# Designing a nanobody against an HxlR-family transcriptional regulator

The target is a transcriptional regulator of the HxlR family from Pseudomonadota, possibly one domain of it; the binder is a nanobody.

Target sequence: MRDLTVEPRVYGNDCDGCEGPETTDILRFQRTIRAITGKWKIEIVCTLIQGPTRFGALRRTLPGVTKHMLTEQLRDLEANGIVIRKAYPELPQRVEYELSQAGIDLLPTFRAMLEWSRKYDGLLVAR

Starting nanobody sequence: QVQLQESGGGLVQPGGSLRLSCAASGTDIALDFMGWYRQAPGKERELVASIILLDILNYAESVEGRFTISRDNVKNTLYLQMNSLKPEDTAMYYCRDLFYQSWGQGTQVTVSS

Co-folded model of the target and the binder:
């Protein structure tokens, strides 16, 4: 293509030469993967599937997690809209975490990955 | 599509025992996160017990030590063994597949003298 005419765009996502939905879908997929990968994030999400859970209960369910690490991972999941933090006005303050609707909508994807892992368990590692 | 069928509810005296069953079809519960919930009249549905991640078991504080969740992967069936039953345990009990957010129809447990 030798035509160099490019129409300008006037909204905040201006992108000369941006590819269509295929490029956008790749970036969405990468963002989704990053939002749930990392130490403890899958374990936290899977624990919260049962319902609202206090920080101490999360910590007991996740052997080896430090308070600092759990706080940081929960903050990341909250910032990405996967987890909701609820604080109640009690003494001492009661804080619970739960999945957002976006977090709940990831559950079929986790199930599919688990099914895949079971199907190909012989390839991954003998114990 | 996932289908869940509860059974084993009934009338029992305080201190008695019941075992609830939840037969599942349309999924292999060996991979699924599963839970038992209950709803007393006029109250919200609440978690009773769950199996998540590689046999991590969780219990509501009110039933800990008295109830035991388990499953038989060959029969594709989830169980709730309920011992030392109290009138406060009277409720409709529901099986739930947590990955699919699917509910059974419920089985009534009534604890009364």
């Amino acid at each position: 293509m030798r035509d160099l005419t490019v129409e300008p765009r006037v909204y905040g996502n201006d992108c000369d030469g941006c590819e269509g939905p295929e490029t956008t879908d790749i970036l969405r997929f990468q963002r989704t993967i990053r939002a749930i990968t990392g130490k403890w994030k899958i374990e936290i999400v899977c624990t919260l599937i049962q319902g609202p859970t206090r920080f101490g209960a999360l910590r007991r369910t996740l052997p080896g997690v430090t308070k600092h690490m759990l706080t940081e991972q929960l903050r990341d999941l909250e910032a990405n809209g996967i987890v909701i933090r609820k604080a109640y006005p009690e003494l001492p303050q009661r804080v619970e975490y739960e999945l957002s609707q976006a977090g709940i909508d990831l559950l079929p994807t986790f199930r599919a990955m688990l099914e895949w892992s079971r199907k190909y368990d012989g390839l991954l590692v003998a114990r | 599509q996932v289908q869940l069928q509860e059974s084993g509810g009934g009338l029992v005296q305080p201190g008695g025992s019941l075992r609830l069953s939840c037969a599942a079809s349309g999924t292999d519960i060996a991979l699924d996160f599963m839970g038992w919930y209950r709803q007393a009249p006029g109250k919200e549905r609440e978690l009773v017990a769950s199996i998540i991640l590689l046999d991590i078991l969780n219990y509501a504080e009110s039933v800990e030590g008295r109830f035991t969740i388990s499953r038989d992967n060959v029969k594709n069936t989830l169980y709730l063994q309920m011992n030392s039953l109290k009138p406060e345990d009277t409720a409709m009990y529901y099986c739930r597949d947590l990955f699919y957010q699917s509910w059974g129809q419920g089985t009534q447990v009534t604890v009364s003298s």

Every structure and every binding outcome below is computed from models, and none has been tested in the laboratory. Residues are numbered sequentially along each chain, not by an antibody scheme.

## Round 1: Leu53Gly + Leu98His

The first round changes Leu53 in CDR2 to glycine and Leu98 in CDR3 to histidine. The pair underperforms the starting design in silico, so the starting design remains the reference.

In the reference, the binder's Leu53 rests against the target's Glu43 and Cys46. Glycine has no side chain to put there, and that contact disappears. His98 still lies against the target's Ile49 and Gln50, as Leu98 does. The likely reason for the drop is lost nonpolar surface, since glycine removes it and histidine is more polar than leucine, but the round cannot divide the blame.

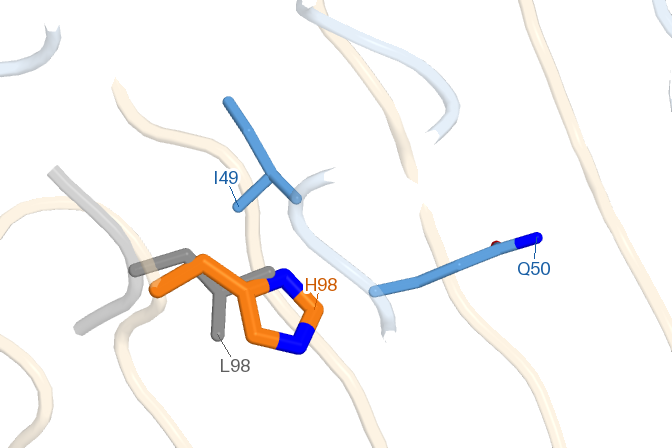
Close-up of Leu98His with the target's Ile49 and Gln50; the old side chain is gray, the new one orange and the target's residues blue. The close-ups each come from a single predicted structure, whose polar contacts are dashed; some don't hold up in repeat predictions, and the text doesn't count them.

## Round 2: Ile52Leu + Leu54Gly

Both changes fall in CDR2. Together they are expected to enhance affinity, and the double mutant becomes the new reference.

Ile52 packs against the target's Thr47. Leu52 makes only light contact, though it spreads over Cys46, Thr47, Ile49 and Gln50. Residue 54 has no lasting contact with the target either as leucine or as glycine. Elsewhere, the binder's Asn58 loses its hydrogen bond to Gln50. These contacts do not explain the gain. One possibility is that removing an exposed, greasy Leu54 costs the interface nothing.

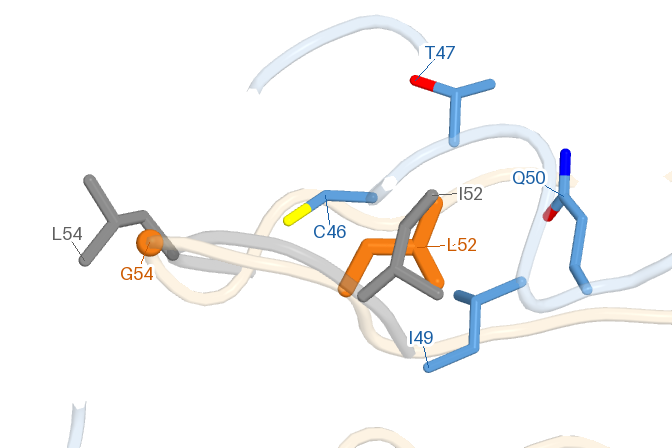
Close-up of Ile52Leu and Leu54Gly with the target's Cys46, Thr47, Ile49 and Gln50.

## Round 3: Ile56Arg + Tyr100Ser

Here a CDR2 isoleucine becomes arginine and a CDR3 tyrosine becomes serine. The result outperforms the reference in silico and replaces it.

In the reference, Ile56 has no stable contact with the target. Arg56 reaches the target's loop, where its side chain hydrogen-bonds to the backbone of Thr61 and lies against Pro63. At the other site something is given up: Tyr100 stacks against and hydrogen-bonds to the target's Arg111, while Ser100 does neither. Asn58 also regains its hydrogen bond to Gln50. A plausible reading is that the long, polar arginine more than repays the loss of tyrosine, although the two changes are not tested apart.

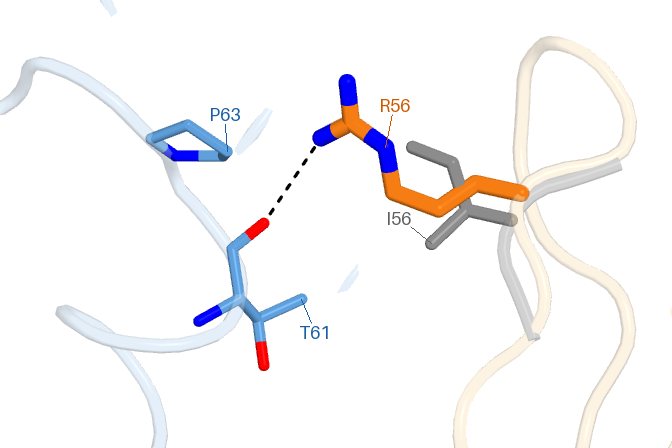
Close-up of Ile56Arg with the target's Thr61 and Pro63.

## Round 4: Asp28Asn + Leu98Asp

This round alters Asp28 in CDR1 and Leu98 in CDR3. Predicted binding is far weaker, and the reference stands.

Asp28 only grazes the target's Arg111, and the model cannot place Asn28 reliably. Leu98 sits on Ile49 and Gln50 of the target, but Asp98 has no dependable position either. A small, charged side chain is probably a poor substitute for leucine beside the nonpolar Ile49. The loss of negative charge at position 28, near an arginine, may also contribute.

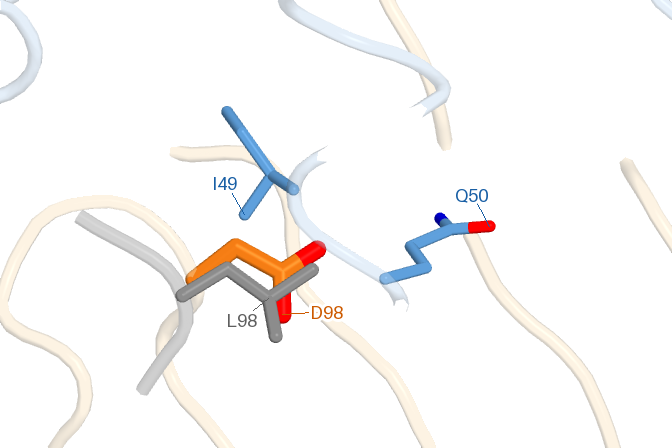
Close-up of Leu98Asp with the target's Ile49 and Gln50.

## Round 5: Asp28Phe + Leu53Met + Asn58Arg

One CDR1 change joins two in CDR2. The triple mutant is expected to hurt affinity badly and is not carried forward.

Phe28 touches the target's Arg111 as lightly as Asp28 does. Met53 loses the contact that Leu53 makes with Cys46. Arg58 trades Asn58's hydrogen bond to Gln50 for bonding and packing at Thr61. The rest of CDR1 shifts as well: the binder's Thr27 loses its hydrogen bond to Arg111, Leu31 leaves Arg118, and Asp32 moves its salt bridge from Arg111 to Arg118, while the binder's Asp97 now pairs with Arg111. New contacts therefore do not guarantee a better prediction. The larger side chains may disturb an arrangement that already fits.

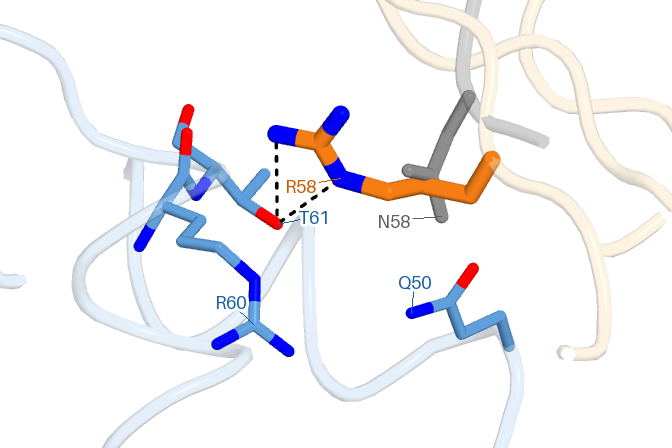
Close-up of Asn58Arg with the target's Gln50, Arg60 and Thr61.

## Round 6: Leu53Lys + Arg56Lys

Two CDR2 residues become lysine. In silico the pair underperforms by a wide margin, leaving the reference unchanged.

Leu53's contact with the target's Cys46 vanishes with Lys53. Lys56 still lies against Thr61, but it lacks Arg56's hydrogen bond to that residue's backbone and its contact with Pro63. Asn58 loses its bond to Gln50 too. Lysine keeps arginine's positive charge, so charge alone does not seem to be enough at position 56; at 53, a charged group probably suits the site less well than leucine.

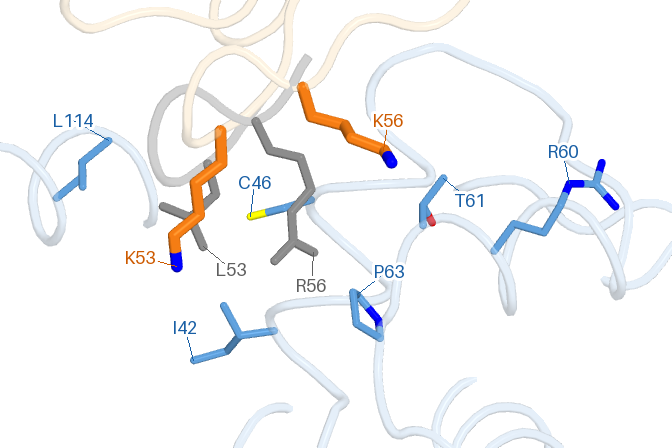
Close-up of Arg56Lys and Leu53Lys with the target's Ile42, Cys46, Arg60, Thr61, Pro63 and Leu114.

## Round 7: Ser50Glu + Arg96Leu

Ser50 belongs to CDR2 and Arg96 to CDR3. Changing both makes predicted binding far weaker, so neither change is kept.

Ser50 is small and hydrogen-bonds to the target's Gln50. Arg96 has only slight contact with Ile49 and Gln50. Neither replacement is placed with confidence, so the details deserve little trust. Glutamate is both bulkier than serine and charged, which may make it hard to accommodate where Ser50 sits.

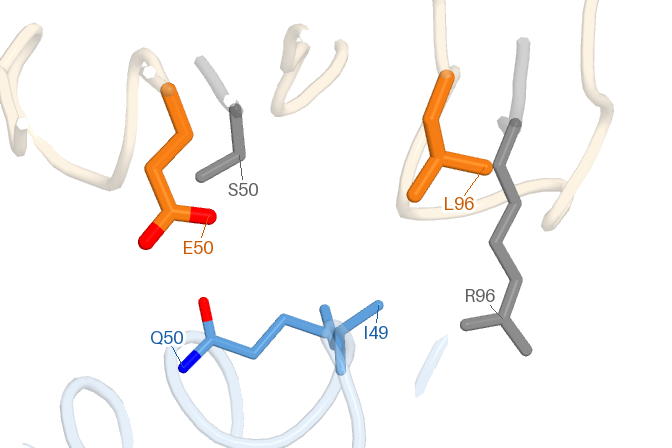
Close-up of Ser50Glu and Arg96Leu with the target's Ile49 and Gln50.

## Round 8: Ala30Ser + Asn58Asp

With one change in CDR1 and one in CDR2, this variant is predicted to bind about as well as the reference, which is retained.

Ala30's backbone hydrogen-bonds to the target's Arg118; Ser30 keeps only a glancing contact there. Asp58 preserves Asn58's hydrogen bond to Gln50. Asparagine and aspartate are similar in size and both polar, which may be why the exchange is tolerated.

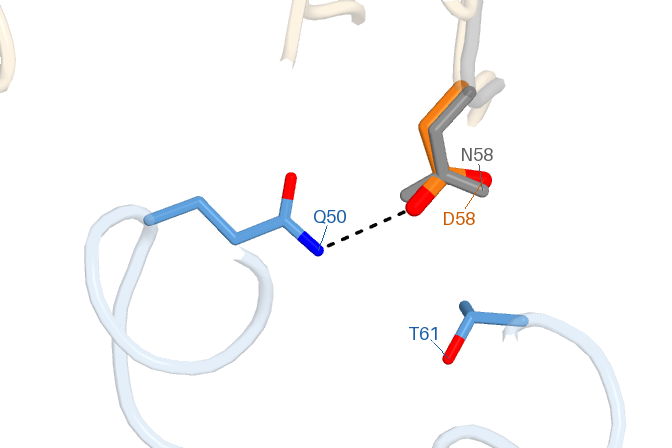
Close-up of Asn58Asp with the target's Gln50 and Thr61.

## Round 9: Leu31Ile + Phe33Leu + Asn58Ser

Two CDR1 changes and one in CDR2 are combined. The trio is expected to help affinity, and it becomes the reference.

Leu31 lies against the target's Glu115 and Arg118, whereas Ile31 settles against Arg111, Leu114 and Glu115. Leu33 covers the same Cys46 and Ile49 as Phe33, with a smaller side chain. Ser58 gives up Asn58's hydrogen bond and only brushes Gln50. The gain may come from nonpolar side chains that fit CDR1's surroundings better, but no single change can claim it.

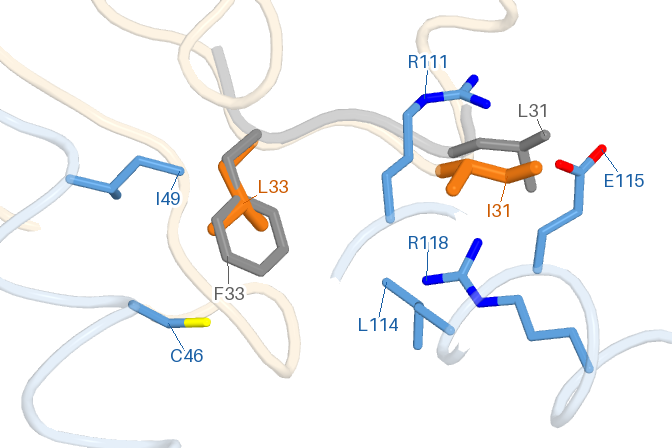
Close-up of Leu31Ile and Phe33Leu with the target's Cys46, Ile49, Arg111, Leu114, Glu115 and Arg118.

## Round 10: Ile31Asp + Asp32Trp + Phe99Ile

CDR1 takes two changes and CDR3 one. Predicted binding is much weaker, and the reference holds.

Asp31 drops Ile31's packing and merely grazes the target's Arg118. Trp32 lies against Arg111 and Leu114 but cannot form the salt bridge that Asp32 makes with Arg111. Ile99 retains Leu107 and Arg111 while losing Phe99's contacts with Ile49, Phe110 and Leu114. The smaller, non-aromatic side chain probably fills this patch less completely. Small gains elsewhere, including a hydrogen bond from Ser58 to Gln50, do not compensate.

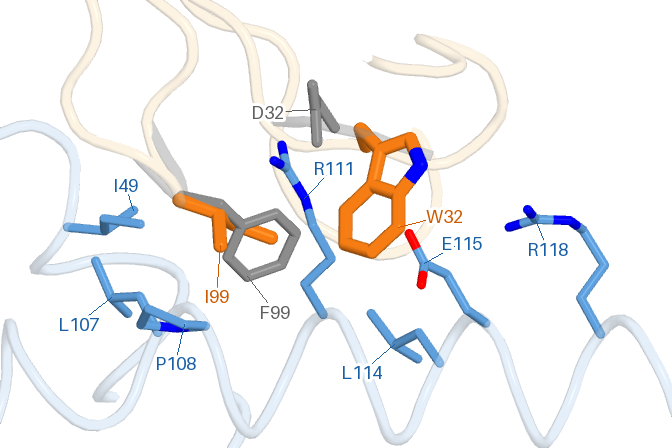
Close-up of Phe99Ile and Asp32Trp with the target's Ile49, Leu107, Pro108, Arg111, Leu114, Glu115 and Arg118.

## Round 11: Thr27Ser + Ile31Trp + Leu98Met

Two CDR1 changes accompany one in CDR3. The combination is expected to reduce affinity sharply and is set aside.

Ser27 loses Thr27's hydrogen bond to the target's Arg111. Trp31 moves to Arg118, abandoning Ile31's contacts with Arg111, Leu114 and Glu115. Met98 keeps Leu98's position on Ile49 and Gln50. Tryptophan's bulk may be too much for the space that isoleucine occupies, though the three changes remain entangled.

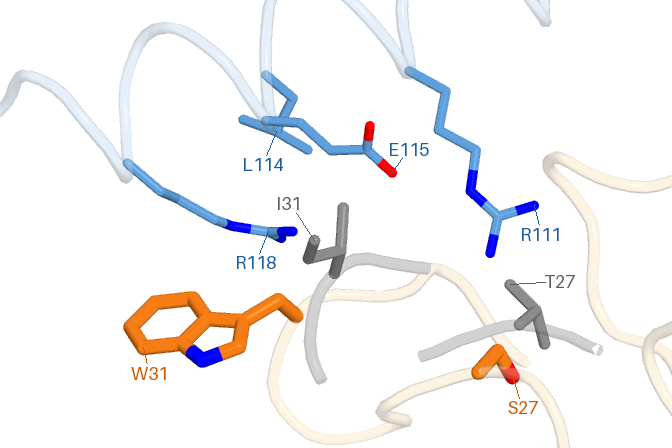
Close-up of Ile31Trp and Thr27Ser with the target's Arg111, Leu114, Glu115 and Arg118.

## Round 12: Leu33Gly + Phe99Trp

This round pairs a CDR1 change with a CDR3 one. It underperforms heavily in silico, and the reference is unchanged.

Gly33 leaves the target's Cys46 and Ile49 without the cover Leu33 provides. Trp99 stays aromatic and still meets Ile49, Leu107, Phe110 and Arg111, adding Cys46 but losing Leu114. Missing nonpolar surface at position 33 is a likely cause; whether tryptophan's extra size also hurts cannot be told here.

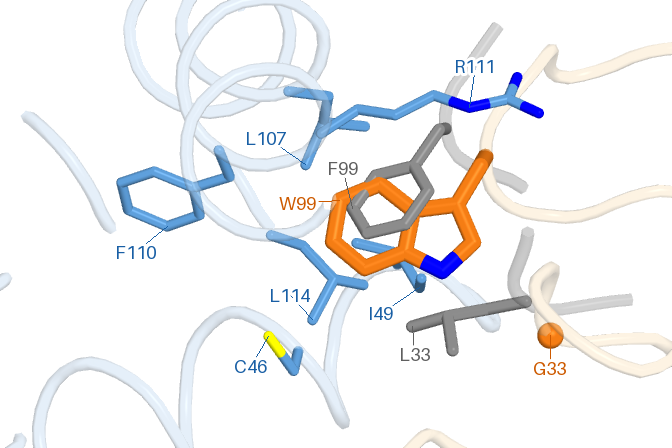
Close-up of Phe99Trp and Leu33Gly with the target's Cys46, Ile49, Leu107, Phe110, Arg111 and Leu114.

## Round 13: Ile31Asn + Arg56Leu

Ile31 in CDR1 and Arg56 in CDR2 both change. Predicted binding falls by a large margin, so the reference stays.

Asn31 hydrogen-bonds to the target's Arg118 through both backbone and side chain, but loses Ile31's packing on Arg111, Leu114 and Glu115. Leu56 only skims the loop where Arg56 bonds to Thr61's backbone and lies against Pro63. Polar bonds at 31 evidently do not rescue the pair, and leucine cannot replace arginine's side-chain hydrogen bond.

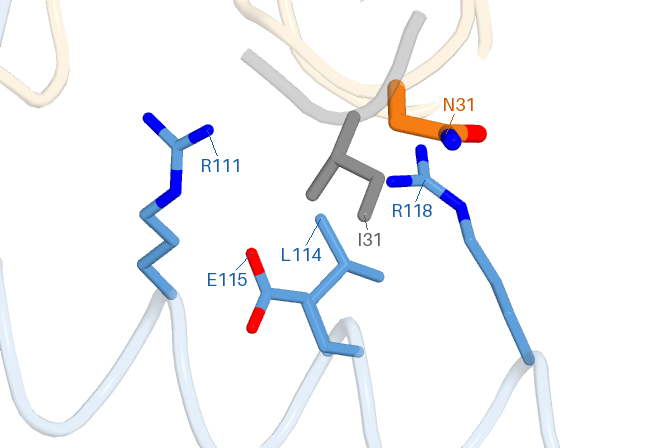
Close-up of Ile31Asn with the target's Arg111, Leu114, Glu115 and Arg118.

## Round 14: Ile31Glu + Leu98Tyr

One change lies in CDR1, the other in CDR3. The pair is expected to hurt affinity, and it is not adopted.

Glu31 gains a salt bridge with the target's Arg118 but leaves Arg111, Leu114 and Glu115. Tyr98 keeps Leu98's contacts with Ile49 and Gln50, while Arg56 loses its hold on Thr61. The new salt bridge seems not to repay the lost nonpolar packing.

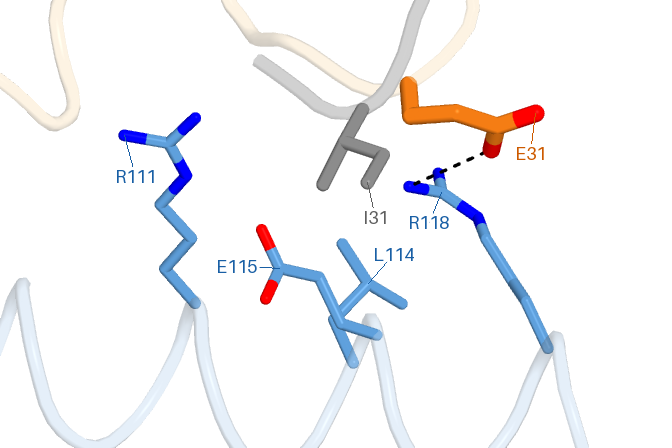
Close-up of Ile31Glu with the target's Arg111, Leu114, Glu115 and Arg118.

## Round 15: Asp32Ile + Phe99Trp

A CDR1 aspartate and a CDR3 phenylalanine are replaced. Predicted binding is far weaker, and the reference survives.

Ile32 has no stable contact, so Asp32's salt bridge with the target's Arg111 is gone. Trp99 keeps most of Phe99's surroundings but again loses Leu114. An uncharged side chain cannot pair with Arg111, which probably accounts for part of the damage.

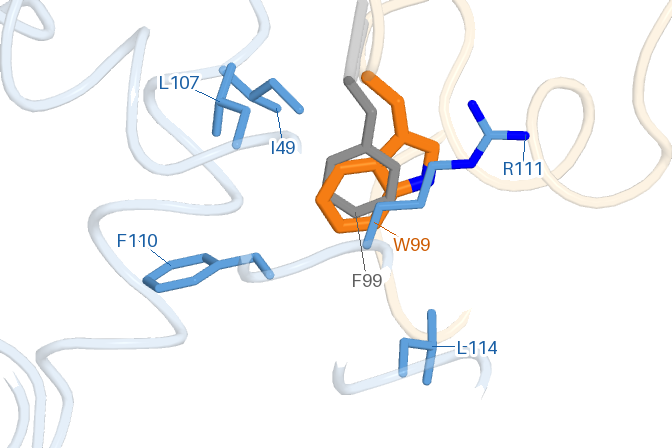
Close-up of Phe99Trp with the target's Ile49, Leu107, Phe110, Arg111 and Leu114.

## Round 16: Ala30Ser + Ile31Leu + Ser58Asn

Two CDR1 changes and one in CDR2 leave predicted affinity essentially level with the reference, which is kept.

Ser30 maintains the backbone hydrogen bond to the target's Arg118. Leu31 packs on Arg111, Glu115 and Arg118, exchanging Leu114 for Arg118. Asn58 bonds to Gln50, which Ser58 only brushes. Leucine and isoleucine are similar in size and nonpolar character, a plausible reason that position 31 accepts either.

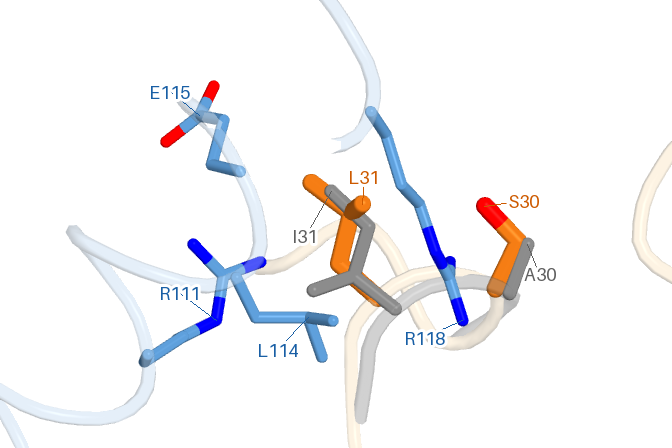
Close-up of Ile31Leu and Ala30Ser with the target's Arg111, Leu114, Glu115 and Arg118.

## Round 17: Ile31Pro + Asp32His

Both changes are neighbors in CDR1. Together they are expected to reduce affinity greatly, and the reference is retained.

Pro31 and His32 both lack steady contacts with the target. Ile31's packing and Asp32's salt bridge with Arg111 disappear, as does Ala30's backbone bond to Arg118. Proline's restricted backbone may disturb the loop, while histidine lacks aspartate's negative charge.

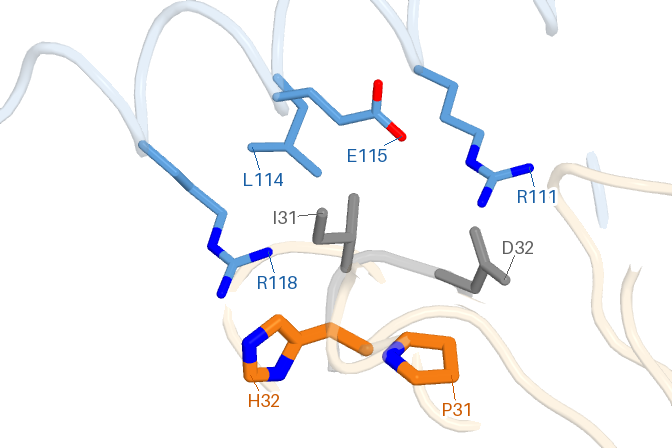
Close-up of Ile31Pro and Asp32His with the target's Arg111, Leu114, Glu115 and Arg118.

## The final design

The best design overall is the one from round 9. It combines Leu31Ile, Phe33Leu, Ile52Leu, Leu54Gly, Ile56Arg, Asn58Ser and Tyr100Ser, and its predicted binding is far stronger than the starting design's.

Final nanobody sequence: QVQLQESGGGLVQPGGSLRLSCAASGTDIAIDLMGWYRQAPGKERELVASILLGDRLSYAESVEGRFTISRDNVKNTLYLQMNSLKPEDTAMYYCRDLFSQSWGQGTQVTVSS

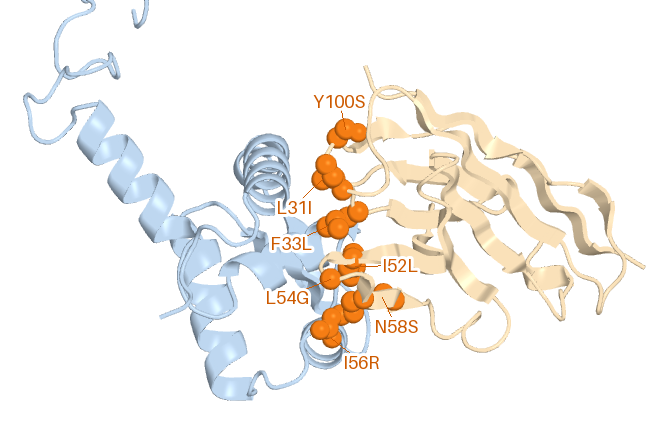
The whole final complex, with the target pale blue, the binder pale orange, and the side chains that differ from the start shown as orange spheres.

## What this target wants from a binder

The predictions favor a nonpolar core flanked by a few well-placed polar contacts. At binder position 99, phenylalanine covers the target's Ile49, Leu107, Phe110, Arg111 and Leu114; isoleucine and tryptophan appear only in losing combinations. Leucine is the safest choice at 98, and also at 53, where glycine, methionine and lysine all lose contact. At 33, leucine works and glycine looks harmful. Position 31 accepts leucine or isoleucine, while polar, charged, bulky aromatic or proline replacements accompany weaker predictions, even when they gain bonds to Arg118.

Among the polar positions, aspartate at 32 pairs with the target's Arg111, and no replacement tried there does well. Arginine at 56 suits the Thr61–Pro63 loop better than lysine or leucine. Small serine at 50 is worth keeping beside Gln50. Position 58 is more forgiving: asparagine, aspartate and serine all appear in competitive designs, while arginine appears only in a poor one.

The main things to avoid are emptying the nonpolar patch, burying charge in it, and trading established packing for a new polar bond. Because these changes were tested in combination, each single-residue lesson is a well-supported suspicion rather than an isolated effect.